The target is shikimate dehydrogenase from Porphyromonas: MRVTRKYGLIGKGISYSRSPEIWQELWQKEGVGDCSFEIIDTDNPQSIIQQFRLDPSWYGLMVTTPYKETVLPLLDTLSIEAQEVGAVNAIAKSNGSLIGYNTDIAGFLAPLEGYLLEGNALVLGSGGASKAVRYALKSIGMNVAIVSRSPREGELSYNEVTTSYLASTRIIVNATPLGGPLFPDRCPDIPYSALTDKHILYDLSYLPPLRFLSVAPATCIKINGEDMLRAQAGVANGIFQRLGK

The starting binder is a 126-residue nanobody: QVQLVESGGGLVQAGGSLRLSCAASGRTLSIRNVGWYRQAPGKQRELVAAIARGGDTVYGDFVKGRFTISRGNAKNTVYLQMNSLSVEDTAVYYCAATLSILTYEELRDLSSYDYWGQGTQVTVSS

Predicted complex (target, then binder):
């Protein structure tokens, strides 16, 4: 089968990405054989986006760190959720126009379907990934606090995440690199012994050792980033197929 | 699967107010946007209001500030507060939901909505 539809992921320092295999699995399940997915590790996302606009063989671009916010001025239109978050992880093309989407919100929420989600939410870390997660949790009615080492107004320090605070917390999201492959012997500084079966621990990382999850009691509900990674790609593929020409 | 159930319709005098509710059940975390449409006898279904997951709203031109769409605390219920009602507001009001990620232009389009309620009658008497 000849490749007739090209897709890619743009970012910097992303040779490790599992996106090519995830997208091939997605297309295999759908019986699609004419699509390709490449990693585009670049210092110049503007050049790649211009090529995407002009070359009809390109059908979609995924966007990751560090470009999710900086690509916005290069696009003609944003979806409602991308505009509200201020970040794009998928770029589609329709009638010469580039449309930015954010599928991370839907991807983040997918593994949470079926849980009762009342109470407070904590997001550990204040980096780029935390924007979509905060938006998603707020959109389902949770009170969300960001935890960081240097908290801004309205944020918490790690010292403020006490046993008493965790008693009213339903979900704790690790949006830091701690406990993943770059910092395998570390984890966010919270009182793990206070966690119970009423807590959902959600690590945005999907790569071992996932120490944030392994140090928590076995009775906790535990979600890693594998399901989010797959769900956001599925949503993006649906957008690309709807708009593809 | 998503199910939508409207309530709060009824008879009201001109100048009065009603609050419609739309309760969603099923796979509610997959819902992106919720809208209210209305249909008077012999007329086409038209947008009343829509609300995005993040709270942004759009309204039909005839609303002119009289109606307000909002989400409930649990976020699975959407309300339409209708004030200063007139006879021209008499219609069946339908709740609708989309699973698709939309632009603002698409939010106004009837064809964007995947699920529809059975409707609730609003009758405004003079």
């Amino acid at each position: 089968m000849r490749v007739t539809r090209k897709y890619g992921l743009i970012g910097k320092g992303i040779s490790y990405s599992r996106s090519p295999e995830i997208w091939q699995e997605l297309w295999q399940k759908e019986g699609v054989g004419d699509c390709s997915f490449e990693i585009i590790d670049t210092d110049n996302p503007q050049s790649i986006i211009q090529q995407f606009r002009l070359d009809p063989s390109w059908y979609g671009l995924m966007v990751t760190t560090p470009y999710k916010e900086t690509v916005l001025p290069l696009l003609d239109t944003l979806s409602i959720e991308a505009q509200e978050v201020g970040a794009v992880n998928a770029i589609a093309k329709s009638n010469g126009s580039l449309i930015g989407y954010n599928t991370d919100i839907a991807g983040f929420l997918a593994p949470l379907e079926g849980y009762l989600l009342e109470g407070n939410a904590l997001v550990l870390g204040s980096g780029g990934a935390s924007k979509a997660v905060r938006y998603a949790l707020k959109s389902i009615g949770m009170n969300v606090a960001i935890v960081s080492r240097s908290p801004r107004e309205g944020e918490l320090s790690y010292n403020e995440v006490t046993t008493s605070y965790l008693a009213s917390t339903r979900i704790i999201v690790n949006a830091t690199p701690l406990g993943g492959p770059l910092f395998p012997d570390r984890c966010p500084d919270i009182p793990y012994s206070a966690l119970t079966d009423k807590h959902i621990l959600y690590d945005l990382s999907y790569l071992p050792p996932l120490r944030f999850l392994s140090v928590a009691p076995a009775t906790c509900i535990k979600i890693n980033g594998e399901d989010m990674l797959r769900a956001q790609a599925g949503v993006a593929n649906g957008i690309f197929q709807r708009l593809g020409k | 699967q998503v199910q939508l159930v409207e309530s709060g319709g009824g008879l009201v005098q001109a100048g009065g107010s009603l609050r419609l509710s739309c309760a969603a059940s099923g796979r509610t975390l997959s819902i992106r946007n919720v809208g209210w449409y209305r249909q008077a006898p012999g007329k086409q279904r038209e947008l009343v209001a829509a609300i995005a997951r993040g709270g942004d709203t759009v309204y039909g031109d005839f609303v002119k500030g009289r109606f307000t769409i909002s989400r409930g605390n649990a976020k699975n219920t959407v309300y339409l507060q209708m004030n200063s009602l007139s006879v021209e507001d008499t219609a069946v009001y339908y709740c609708a939901a989309t699973l698709s990620i939309l632009t603002y232009e698409e939010l106004r389009d009837l064809s964007s909505y995947d699920y529809w309620g059975q409707g609730t009658q609003v009758t405004v008497s003079s």

The site is largely helical, mixing hydrophobic residues such as Ile80 and Ile140 with the charged Glu81, Glu84, Glu113 and Arg242. Of the nanobody's binding loops, CDR1 lies by target Glu113, CDR2 reaches Glu84 and Ser139, and CDR3 stretches from Ile80 to Arg242. Numbering runs sequentially along each chain, without an antibody scheme.

Every structure and every effect on binding here is computed rather than measured. Each design adds a binder mutation to the baseline, the best design so far.

A52H, in CDR2, is predicted to bind about as well as the baseline. Alanine rests against target Ile80, and histidine keeps that contact while adding a hydrogen bond to Glu81. Its neighbors lose hydrogen bonds to target Ser139 and Tyr135, which may cancel the gain. Ala52 stays.

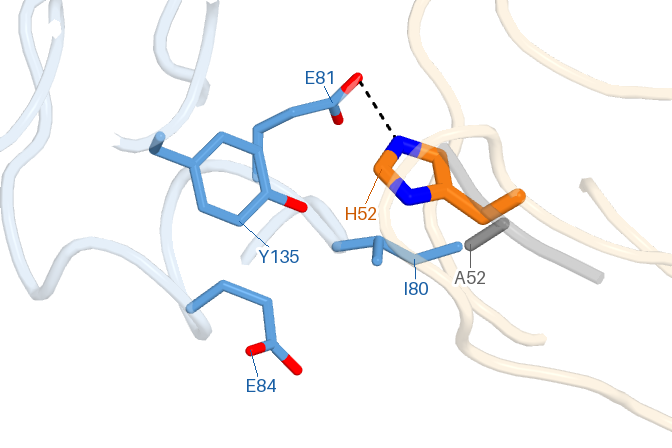
A52H near target Ile80, Glu81, Glu84 and Tyr135, with the old side chain gray, the new one orange and target residues blue. These views use one predicted model apiece and draw its polar contacts as dashes; the text goes by what most predictions agree on, which may be fewer bonds.

Introduced into CDR3, T103Y severely compromises predicted affinity and is dropped. Threonine only grazes target residues Thr77 through Ile80 and Ile99. With tyrosine, the complex cannot be modeled reliably, so a lack of room for the ring is only a guess.

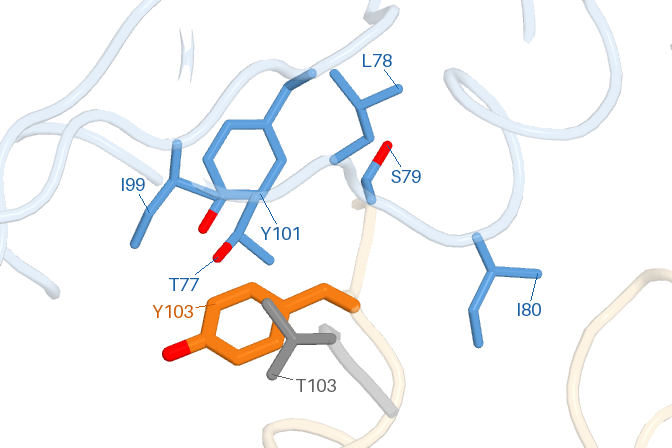
T103Y beside target Thr77, Leu78, Ser79, Ile80 and Ile99.

Predicted binding worsens with Y104D, also in CDR3. Tyrosine lies against target Ile80, whereas aspartate hardly reaches it, and the binder shifts. A short, charged side chain is probably a poor cover for this hydrophobic spot, so Tyr104 remains.

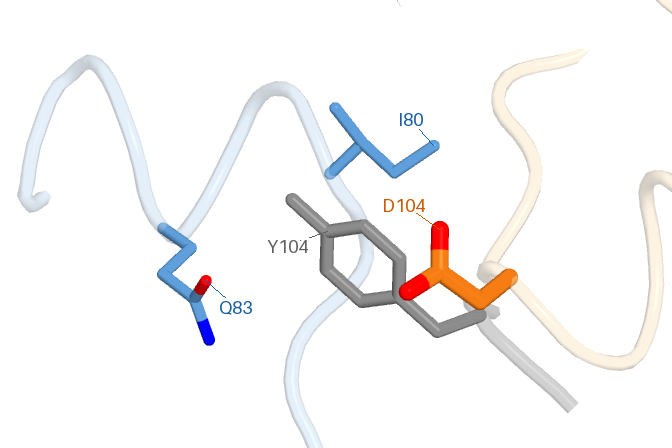
Y104D with target Ile80 and Gln83.

R53E, in CDR2, seems to diminish affinity in the model. Arginine touches target Leu109 and hydrogen-bonds to Ser139. Glutamate gives up both and puts its negative charge near target Glu81, where repulsion is likely. The baseline keeps Arg53.

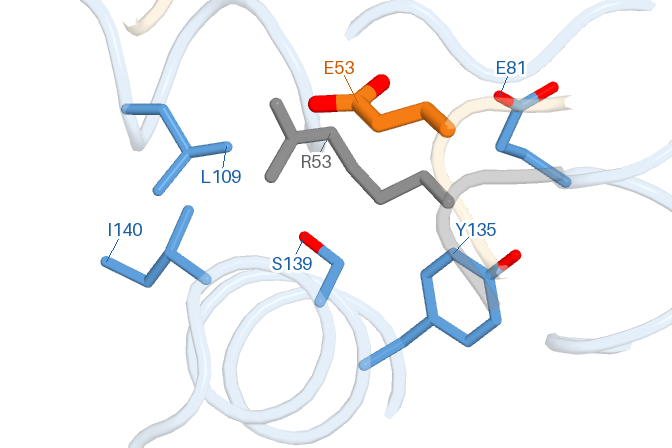
R53E among target Glu81, Leu109, Tyr135, Ser139 and Ile140.

The modeled complex suggests that T28Y, in CDR1, loosens binding. Threonine's backbone hydrogen-bonds to target Glu113, while tyrosine leans on Tyr115 and bonds to the backbone there and at Leu116. The binder moves, and its Leu29 loses target Leu112, Glu113 and Ile140. The new contacts apparently fall short of the old, and Thr28 stays.

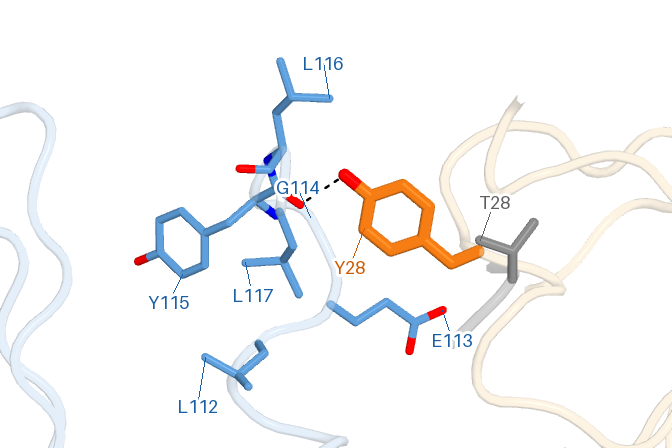
T28Y along the target stretch from Leu112 to Leu117.

Versus the baseline, the CDR1 variant R32L is expected to be the weaker binder. Arginine forms a salt bridge with target Glu81 and touches Ala106, but leucine finds no lasting partner. Binder Arg53 takes over the bridge to Glu81, seemingly without making up the loss. Leucine is set aside.

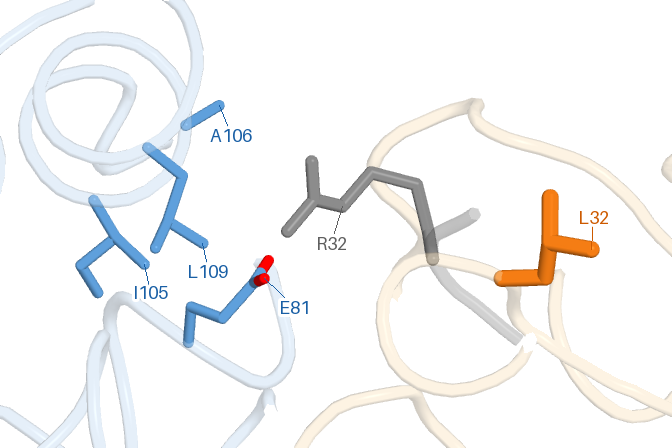
R32L near target Glu81, Ile105, Ala106 and Leu109.

Introduced at the same position, R32Y improves predicted affinity. Tyrosine trades arginine's contacts for target Glu113, lying against it and forming a hydrogen bond. The binder shifts, bringing its Ser30 and Ile31 onto target Ile140 as its Leu29 leaves Leu112 and Glu113. Unlike leucine, tyrosine replaces the lost salt bridge with an anchor of its own, which may explain the difference. This design becomes the baseline.

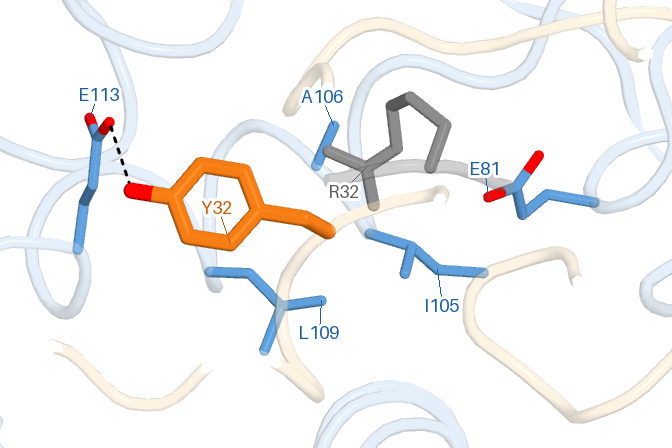
R32Y with target Glu81, Ala106, Leu109 and Glu113.

Computed binding worsens with S112E, in CDR3. Serine only brushes target Arg242, while glutamate presses against it and forms a salt bridge. That looks favorable, so the contacts do not explain the result. Ser112 is retained.

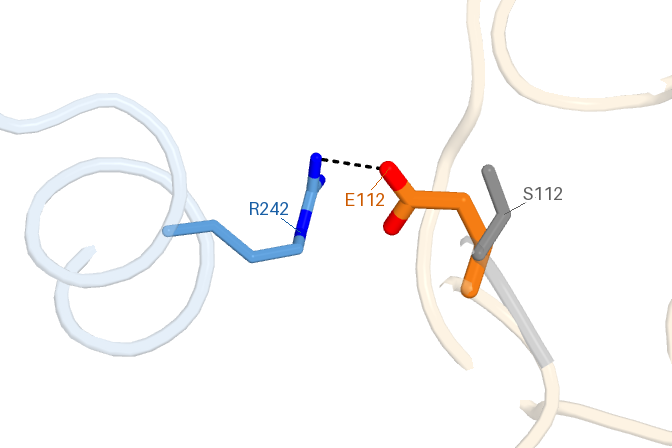
S112E next to target Arg242.

L110P, in CDR3, seems to enhance modeled affinity and joins the baseline. Neither leucine nor proline keeps in contact with the target, so the interface offers no direct explanation. Proline restricts the backbone and might help hold the loop in a shape suited to binding.

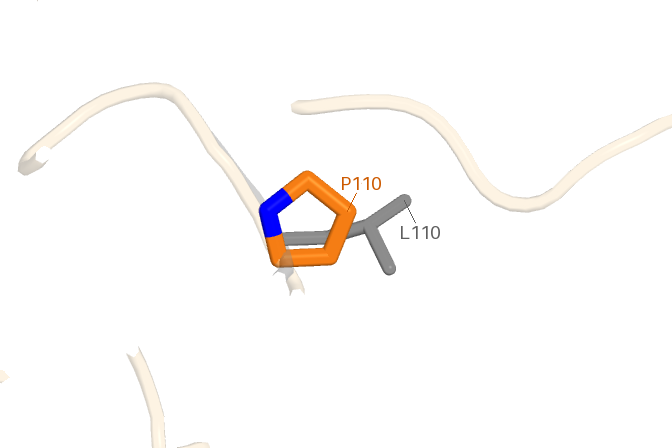
L110P, with no target residue close enough to draw.

The modeled complex suggests that Y32F greatly loosens binding. Phenylalanine lacks only tyrosine's hydroxyl, yet the hydrogen bond to target Glu113 disappears and the ring scarcely meets that residue. Together with the leucine result, this suggests that hydrophobic bulk is not enough at this CDR1 position and that a polar link matters. Tyr32 stays.

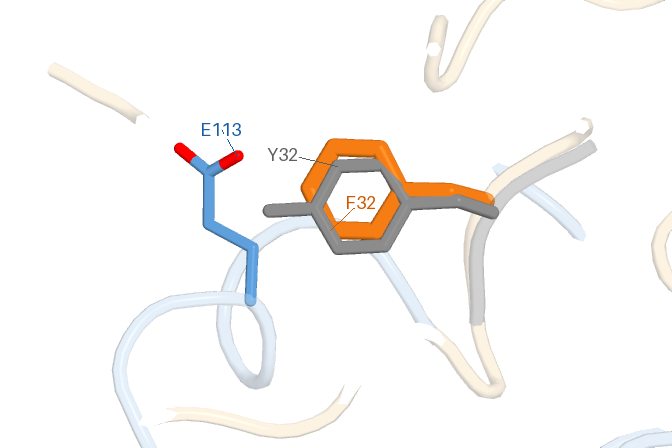
Y32F beside target Glu113.

Versus the baseline, the CDR3 variant I101A is predicted to be a far stronger binder. Isoleucine contacts the target's Tyr101, Thr103, Ala106, Val235 and Ile239, and alanine keeps only Tyr101. Lost contacts do not explain a gain, though the branched side chain may have been crowding the loop against the target. The mutation is carried forward.

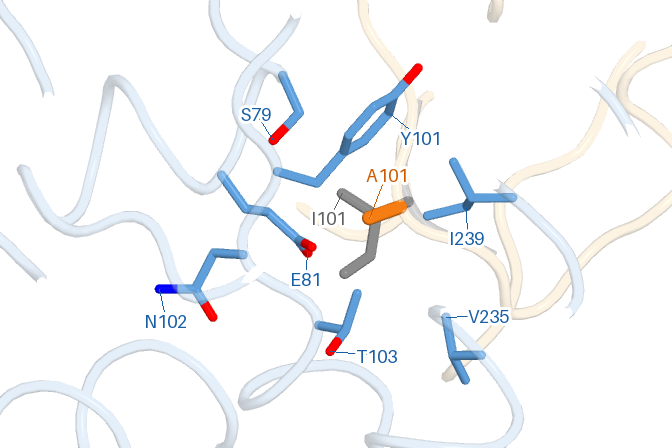
I101A among target Tyr101, Thr103, Val235 and Ile239.

Introduced into CDR2, D56S roughly conserves predicted affinity. Aspartate sits near the like charge of target Glu84, while neutral serine just skims Ile80 and Glu84. Any repulsion removed was perhaps mild, and the baseline keeps Asp56.

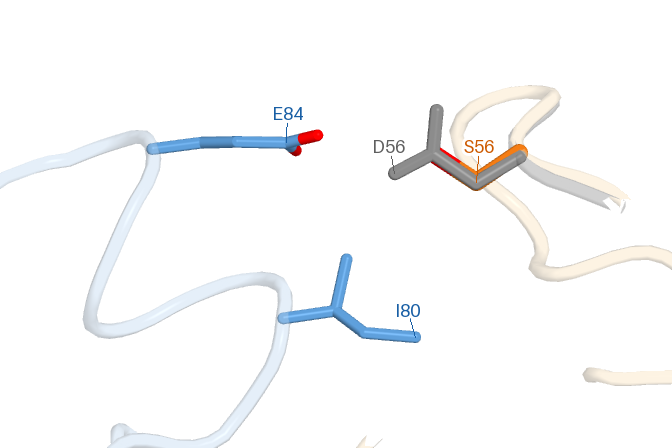
D56S near target Ile80 and Glu84.

Predicted binding holds with I31V, in CDR1. One carbon smaller, valine keeps isoleucine's contacts with target Glu113 and Ile140 but loses Leu109. Binder Thr28 gains hydrogen bonds to the target backbone while framework Lys75 loses its own, plausibly an even trade. Ile31 remains.

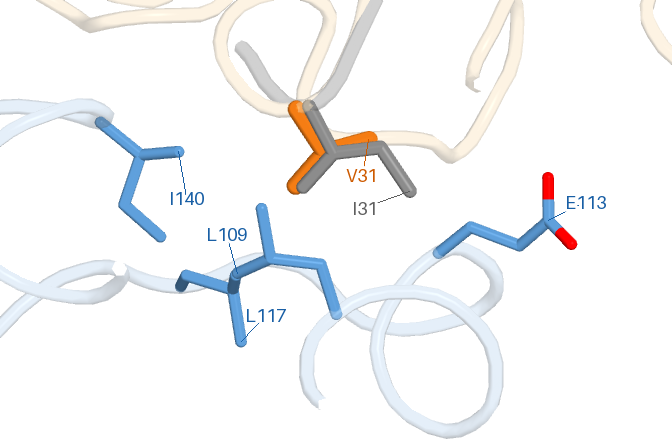
I31V with target Leu109, Glu113, Leu117 and Ile140.

L99Q, in CDR3, seems to leave computed affinity intact. Leucine sits against target Ala110, whereas glutamine hydrogen-bonds to Glu113. The polar contact appears to be worth about as much as the hydrophobic one, and Leu99 stays.

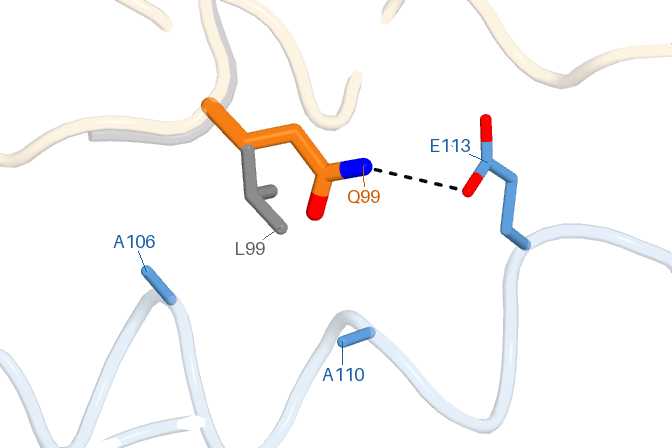
L99Q near target Ala106, Ala110 and Glu113.

The modeled complex suggests that S112N does not appreciably change binding. Where serine hardly meets target Arg242, asparagine rests against it and forms a hydrogen bond, and the backbone of binder Ala101 bonds to it too. As with glutamate, closer contact from this position brings no benefit, so the baseline stands.

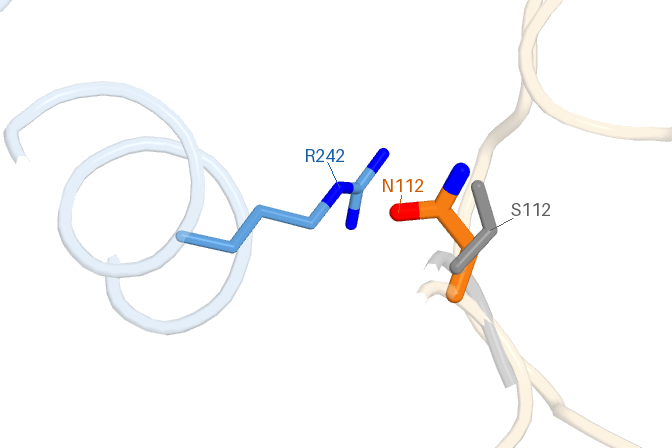
S112N beside target Arg242.

The best design overall carries R32Y, I101A and L110P, and is predicted to bind far better than the start: QVQLVESGGGLVQAGGSLRLSCAASGRTLSIYNVGWYRQAPGKQRELVAAIARGGDTVYGDFVKGRFTISRGNAKNTVYLQMNSLSVEDTAVYYCAATLSALTYEELRDPSSYDYWGQGTQVTVSS

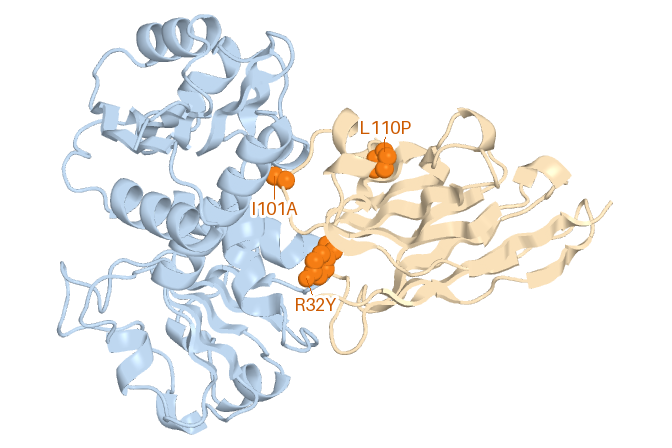
The final complex, with the target pale blue, the binder pale orange and the side chains that differ from the start as orange spheres.

Against this target, the predictions favor a CDR1 anchored on target Glu113. Binder position 32 does best with tyrosine, hydroxyl included, supported by a salt bridge from Arg27. Either isoleucine or valine at 31 can cover target Ile140. In CDR2, arginine is preferred to glutamate at 53, where it ends up paired with target Glu81.

In CDR3, they favor a small alanine at 101 against target Tyr101, a compact threonine at 103, a tyrosine ring at 104 over target Ile80, and proline at 110, away from the interface. The best design also joins its Leu102 backbone to that of target Ile80 and bridges its Glu106 to target Arg242, though these binder positions, like Arg27, are untested.

The predictions argue against leucine or phenylalanine at binder position 32, tyrosine at 28 or 103, and acidic side chains at 53, 104 or 112. New hydrogen bonds from 52, 99 or 112 are tolerated but bring no clear gain, which suggests that how the loops fit matters more here than how many contacts they make.